# Mutating a nanobody against a Klebsiella DinI-like protein

The starting design is a nanobody (VHH) whose three CDR loops sit against a largely helical face of a DinI-like family protein from Klebsiella.

Target sequence: MDIVINVQKSLVEEVAPGKVEVYIAELKNRLALFYPSAEITVTAEERRNYIKVNDPVNITDEQTVSTITDEIFNSGEWRYL

Starting nanobody: QLQLVETGGGLVKPGGSLRLSCVVSGFSLSTYPMAWVRQAPGKELEWVSTIISLRGITYYEDSVRGRFTISTDNAKNTLYLQMSSLKPEDTAVYYCARVRELDPSRLSLYDPWGQGTQVTVSS

Co-folded model of the target and the binder:
Amino acid sequence: MDIVINVQKSLVEEVAPGKVEVYIAELKNRLALFYPSAEITVTAEERRNYIKVNDPVNITDEQTVSTITDEIFNSGEWRYL
Amino acid sequence: QLQLVETGGGLVKPGGSLRLSCVVSGFSLSTYPMAWVRQAPGKELEWVSTIISLRGITYYEDSVRGRFTISTDNAKNTLYLQMSSLKPEDTAVYYCARVRELDPSRLSLYDPWGQGTQVTVSS
């Protein structure tokens, strides 16, 4: 299973200026707790925000990854790291 | 403030049942794996069970498998441990904790922890 996430930098900068790399690292670390056997790649780009799950174990894995990602972003704990 | 508060412990006879609750505040329990850990008098901490609620995945220590059930109510931000067929060896203080490491031999990496609730199984 392979999880690929691209984060649009401007969305992070709007809520937490200067915290893009912190957010990327936290998102990767927290997803690894949920999917310890997955290869997880989190990058930041200026204009693209997407989630892709390759070789899912369950048909719902991509939606679950999306839900976890949204909850982590909205929780805001990472903004204070 | 991150806070975990356990309730539901007490004295019960062998073969009895108890349901432990852990109310979580300061974070959403669905964004981390959550665990129950116990400590019997004079013993080391022993991992009991872990739940990854958004994946619907549960793990159990071998001696409790089939007797204990971990669950969550995400809307109430509450973790549960249903204990059945209790034995004297289940006597311990039971803690809930947020998991930051899945290896159960590395419990020192869990943070935060609750204050614990006493379970006593005795005739």

Numbering is sequential along each chain. In CDR1, Ser30 hydrogen-bonds to target Glu71, Thr31 to target Arg30, and Tyr32 to target Arg30 and Glu77. CDR2 gathers around target Phe34. In CDR3, Arg98 forms a salt bridge with target Glu77, and Leu102 rests against target Leu33 and Pro36. All structures and outcomes here are computed predictions about the interface, not measurements.

## Trial 1

Q: What does Glu101→Tyr do in CDR3?

A: Predicted binding is essentially unchanged, so the start remains the working design. Either side chain only grazes target Leu33, though binder Leu54 gains contact with target Thr67.

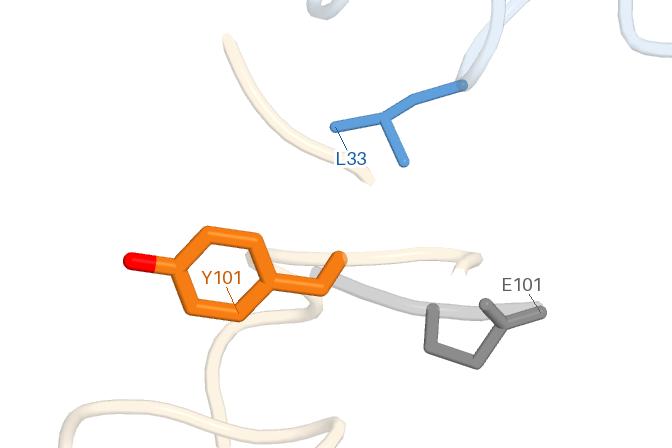
Glu101→Tyr beside target Leu33, with the old side chain gray, the new one orange and the target blue. These views use one predicted model apiece and draw its polar contacts as dashes; the text follows the consensus of the predictions, so the two can differ.

## Trial 2

Q: How does Thr31→Val/Pro33→Ala fare in CDR1?

A: It is predicted to impair binding. Valine lacks threonine's hydroxyl beside target Arg30, and alanine removes the ring lying against target Leu33. Either loss could matter, but the variant cannot be placed reliably.

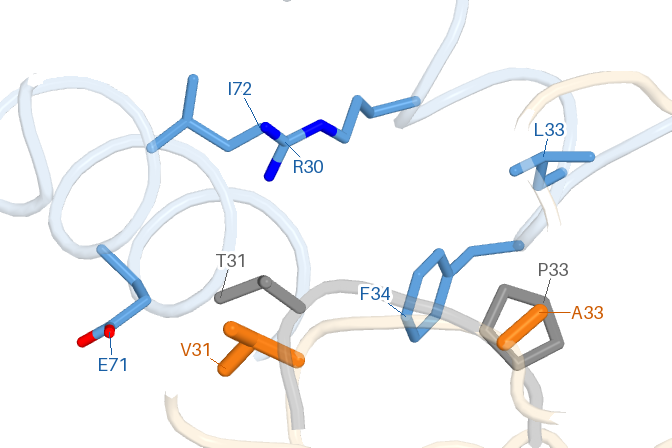
Thr31→Val/Pro33→Ala with target Arg30, Leu33 and Glu71.

## Trial 3

Q: What follows from Thr31→Tyr/Arg55→Thr?

A: Predicted binding is weaker. Thr31 bonded to target Arg30, while CDR2's Arg55 bonded to the backbone of target Phe34. Tyrosine may be too bulky or threonine too short, but the new pose is uncertain.

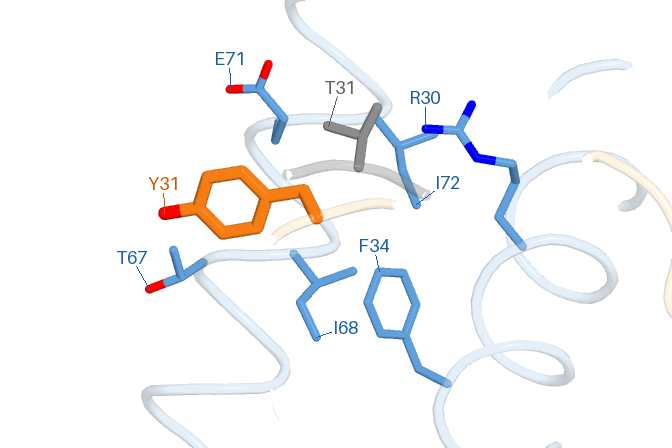
Thr31→Tyr with target Arg30, Glu71 and Ile72.

## Trial 4

Q: What happens with Leu102→Tyr in CDR3?

A: This variant is expected to be a weaker binder. Leucine packed against target Leu33 and Pro36, and no dependable structure shows where the larger ring goes.

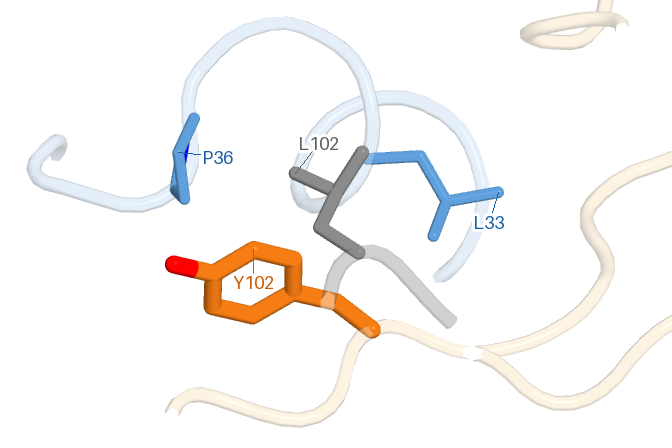
Leu102→Tyr with target Leu33 and Pro36.

## Trial 5

Q: How does Ile52→Leu in CDR2 compare?

A: Predicted binding is far stronger, and this becomes the working design. Both isomers pack against target Phe34, but neighbouring contacts shift. Binder Thr31 gains target Ile72 and loses its backbone hydrogen bond to target Arg30. Binder Tyr32 gains a bond to target Glu26, and binder Leu54 trades target Phe34 for Glu71. Moving the side chain's branch point may let both loops settle more favorably.

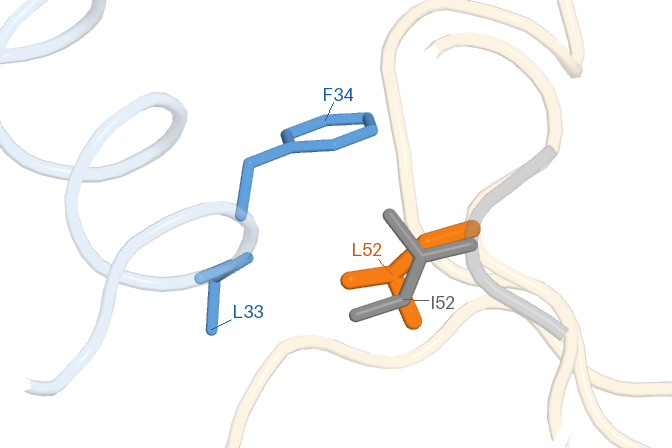
Ile52→Leu with target Leu33 and Phe34.

## Trial 6

Q: What does Tyr32→Lys do in CDR1?

A: The variant is predicted to bind far worse, and its placement is unresolved. Tyrosine hydrogen-bonded to target Glu26 and Arg30 and lay against that arginine. Lysine removes the ring and may bring like charges together.

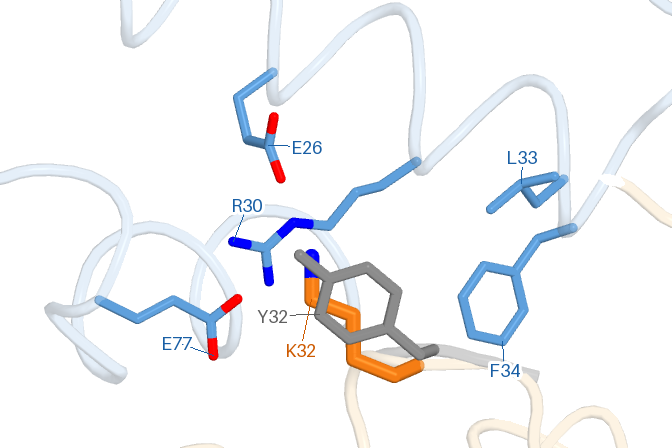
Tyr32→Lys, laid onto the earlier pose, with target Glu26, Arg30 and Glu77.

## Trial 7

Q: What is the effect of Leu102→Phe?

A: It weakens predicted binding. Leucine packed against target Leu33, whereas phenylalanine only brushes it, apparently offering nothing to offset the loss.

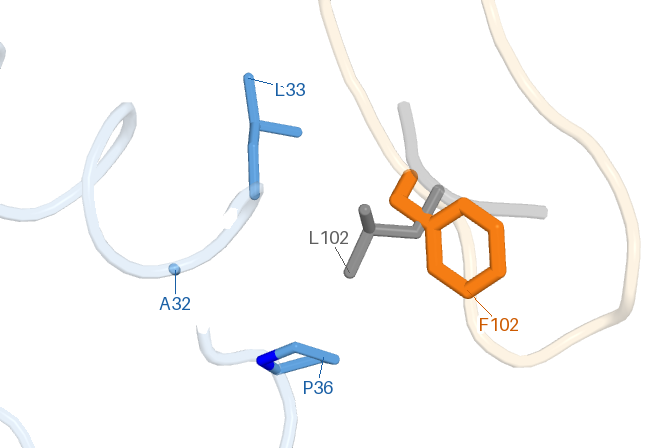
Leu102→Phe with target Ala32, Leu33 and Pro36.

## Trial 8

Q: How does Leu102→Tyr fare on the current working design?

A: It is predicted to improve binding and is kept. Like phenylalanine, tyrosine only skims target Leu33, where leucine packed, so contacts do not explain the gain. Trial 4 differed only in having Ile52, which suggests that this mutation's value depends on how the rest of the binder sits.

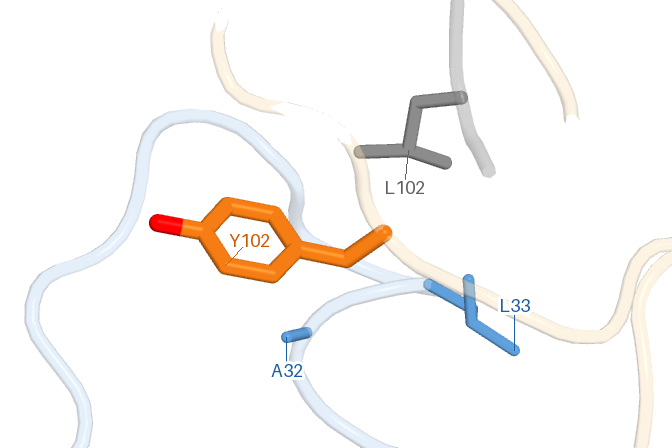
Leu102→Tyr with target Ala32 and Leu33, the old binder laid onto the new pose.

## Trial 9

Q: What does Thr31→Val do alone?

A: Predicted binding is weaker. Valine keeps contact with target Glu71 and swaps target Ile72 for Ile68, but loses the hydrogen bond to target Arg30. Binder Tyr32 trades its bonds to target Glu26 and Arg30 for one to target Glu77, which loses binder Phe27 and gains a salt bridge from binder Arg98. Threonine's hydroxyl appears to help organize this polar network.

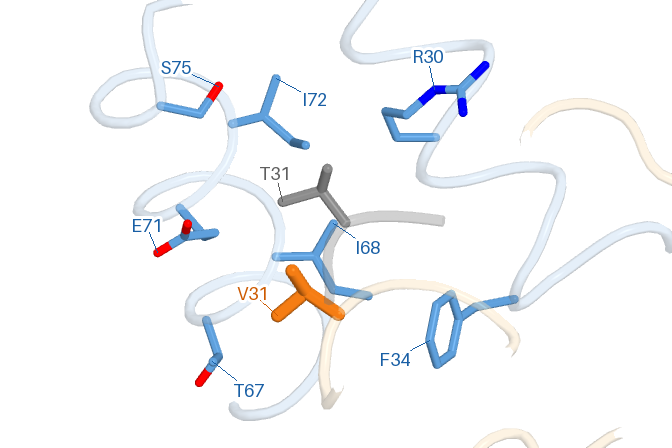
Thr31→Val with target Arg30, Ile68, Glu71 and Ile72.

## Trial 10

Q: What comes of Tyr32→Pro/Arg106→Leu?

A: A much weaker binder is expected, with no reliable pose. Proline cannot reproduce tyrosine's bonds to target Glu26 and Arg30. CDR3's Arg106 had no consistent target contact, but its share of the effect cannot be separated.

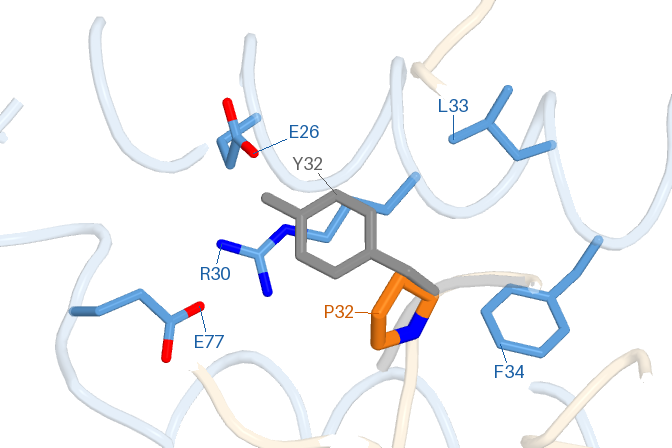
Tyr32→Pro, laid onto the earlier pose, with target Glu26 and Arg30.

## Trial 11

Q: How does Leu54→Phe fare in CDR2?

A: It is predicted to impair binding severely. Leucine fitted against target Ile68 and Glu71. A larger, rigid ring may crowd that helix, though the variant's geometry is uncertain.

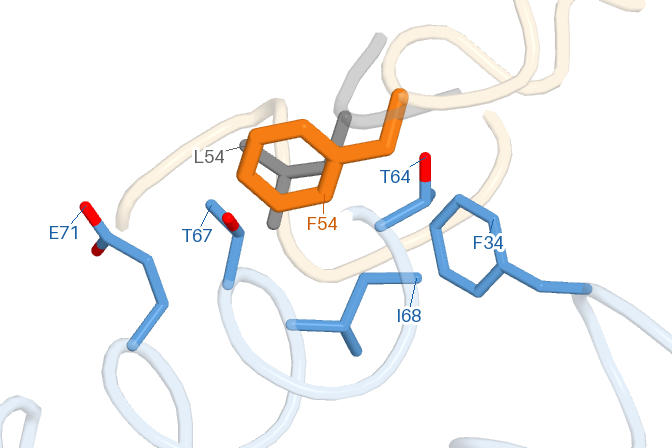
Leu54→Phe with target Phe34, Ile68 and Glu71.

## Trial 12

Q: What happens with Arg55→Ile/Val99→Trp?

A: Predicted binding is far weaker, and no clear pose emerges. Isoleucine cannot supply arginine's side-chain bond to the backbone of target Phe34. Tryptophan adds bulk in CDR3, where valine grazed target Leu33. Either could be responsible.

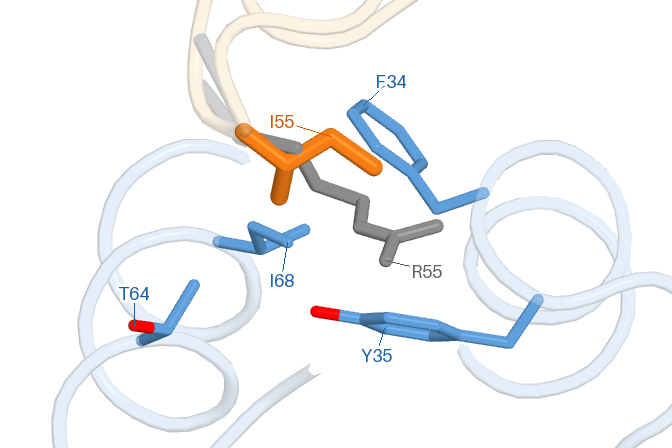
Arg55→Ile with target Phe34 and Tyr35.

## Trial 13

Q: What does Tyr32→Gln/Pro33→Asp do?

A: This pair is predicted to bind much worse. Polar side chains replace the rings that lay against target Arg30 and Leu33. Lost packing is a plausible cause, without a trustworthy structure to confirm it.

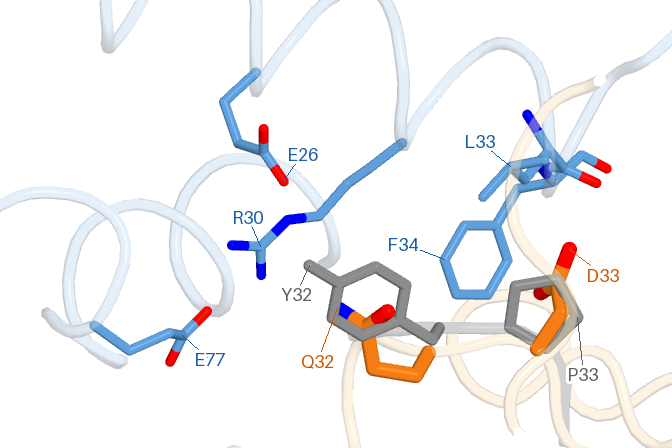
Tyr32→Gln/Pro33→Asp, laid onto the earlier pose, with target Arg30 and Leu33.

## Trial 14

Q: How does Thr31→Val/Arg55→Lys compare?

A: Predicted binding is much weaker, and the pose is undetermined. The original residues bonded to target Arg30 and Phe34, respectively. Thr31→Val alone cost less in trial 9, so lysine probably adds harm despite retaining the positive charge.

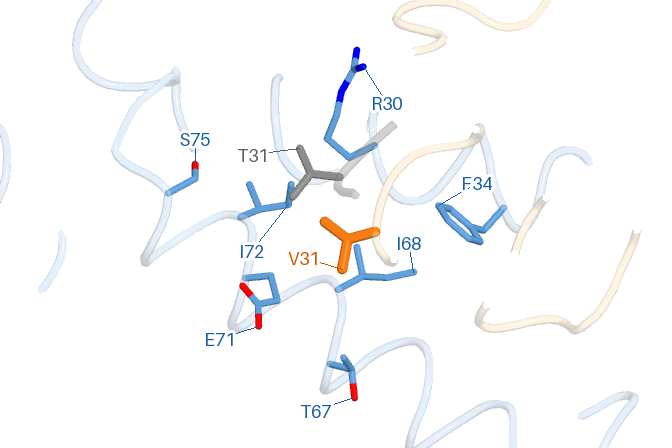
Thr31→Val with target Arg30, Phe34 and Glu71.

## Trial 15

Q: What is the effect of Gly26→Ala in CDR1?

A: The result is expected to be a far weaker binder. Both residues hardly reach target Glu77, so contacts offer no explanation. Glycine may permit a loop shape that alanine disfavors.

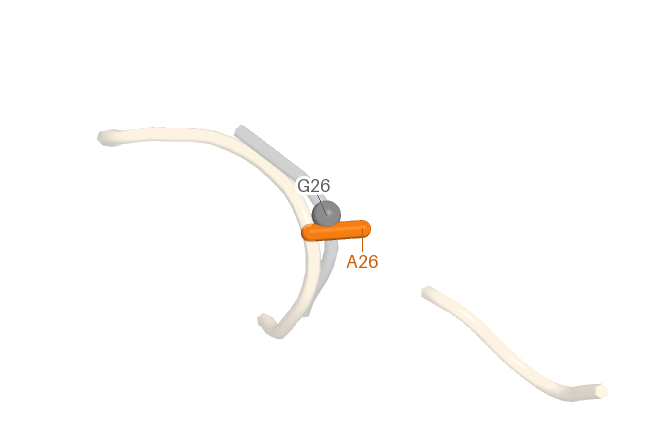
Gly26→Ala, with no target residue near enough to draw.

## Trial 16

Q: What follows from Ser28→Thr/Glu101→Tyr?

A: The variant is predicted to bind better and becomes the working design. Position 28 in CDR1 still only skirts target Ser75 and Glu77, as position 101 does target Asn29 and Leu33. These contacts leave the gain unexplained. Glu101→Tyr was neutral in trial 1, but on a different background, so neither mutation can be credited alone.

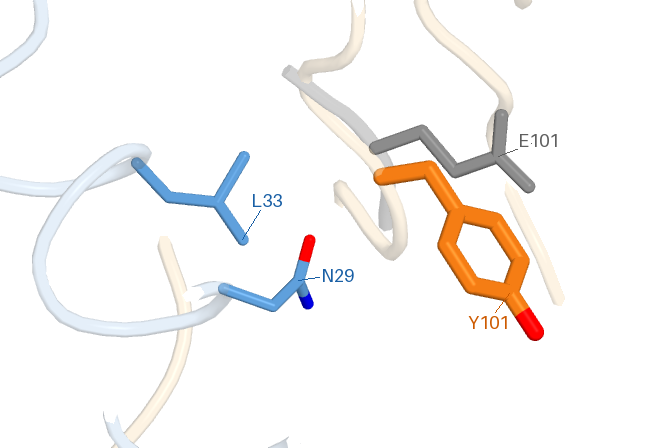
Glu101→Tyr with target Asn29 and Leu33.

## Trial 17

Q: What does Arg55→Leu do?

A: It is predicted to impair binding greatly. Leucine still packs against target Phe34 and Tyr35 and adds target Ile68, while binder Thr31 regains a backbone bond to target Arg30. However, the hydrogen bond to the backbone of target Phe34 disappears, suggesting that hydrophobic contact cannot replace it.

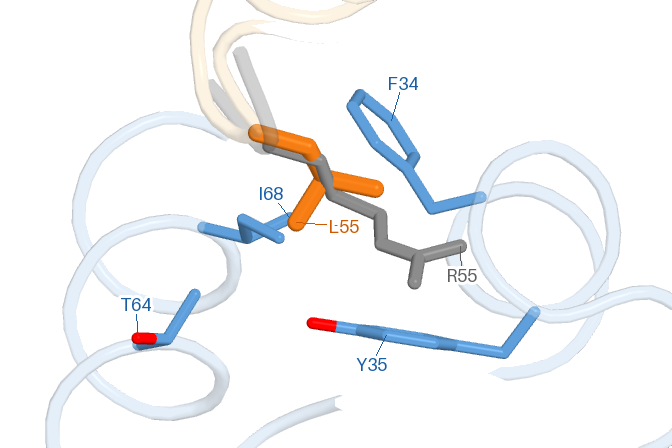
Arg55→Leu with target Phe34, Tyr35 and Ile68.

## The final design and what the target favors

The best design, from trial 16, carries Ser28→Thr/Ile52→Leu/Glu101→Tyr/Leu102→Tyr. Its interface is confidently modelled, and its predicted binding is far stronger than the start's.

Final nanobody: QLQLVETGGGLVKPGGSLRLSCVVSGFTLSTYPMAWVRQAPGKELEWVSTILSLRGITYYEDSVRGRFTISTDNAKNTLYLQMSSLKPEDTAVYYCARVRYYDPSRLSLYDPWGQGTQVTVSS

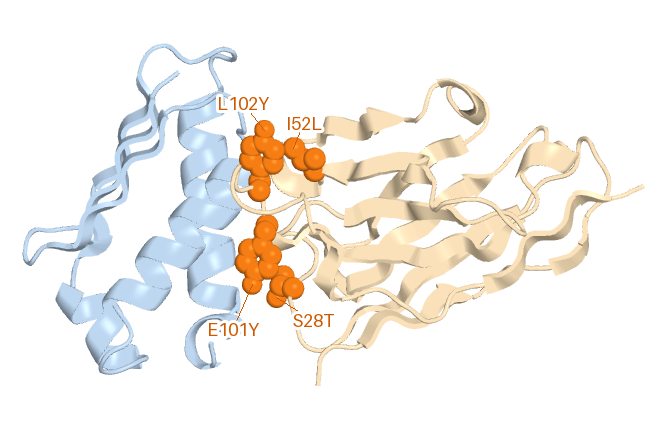
The final complex, with the target pale blue, the binder pale orange and the mutated side chains as orange spheres.

In CDR2, the predictions favor Leu52 against target Phe34, the mutation with the largest gain, and Leu54 against target Ile68 and Glu71. They also favor Arg55, which combines packing against target Phe34 and Tyr35 with a hydrogen bond to the target backbone.

In CDR1, they favor side chains that both pack and hydrogen-bond: a small hydroxyl-bearing Thr31 and an aromatic Tyr32, each bonded to target Arg30. Alongside them, binder Phe27 rests against target Glu77, and binder Pro33 against target Leu33.

In CDR3, Arg100 forms a salt bridge with target Glu26 and a backbone hydrogen bond with target Asn29, though no trial tests it. Binder Tyr102 ends up against target Leu33 and Pro36, and is favored only once Leu52 is present. At the rim, binder Thr28 and Tyr101 are favored as a pair.

The predictions argue against replacing binder Arg55 or Tyr32, removing the hydroxyl at 31, placing phenylalanine at 54 or 102, or exchanging Gly26 for alanine.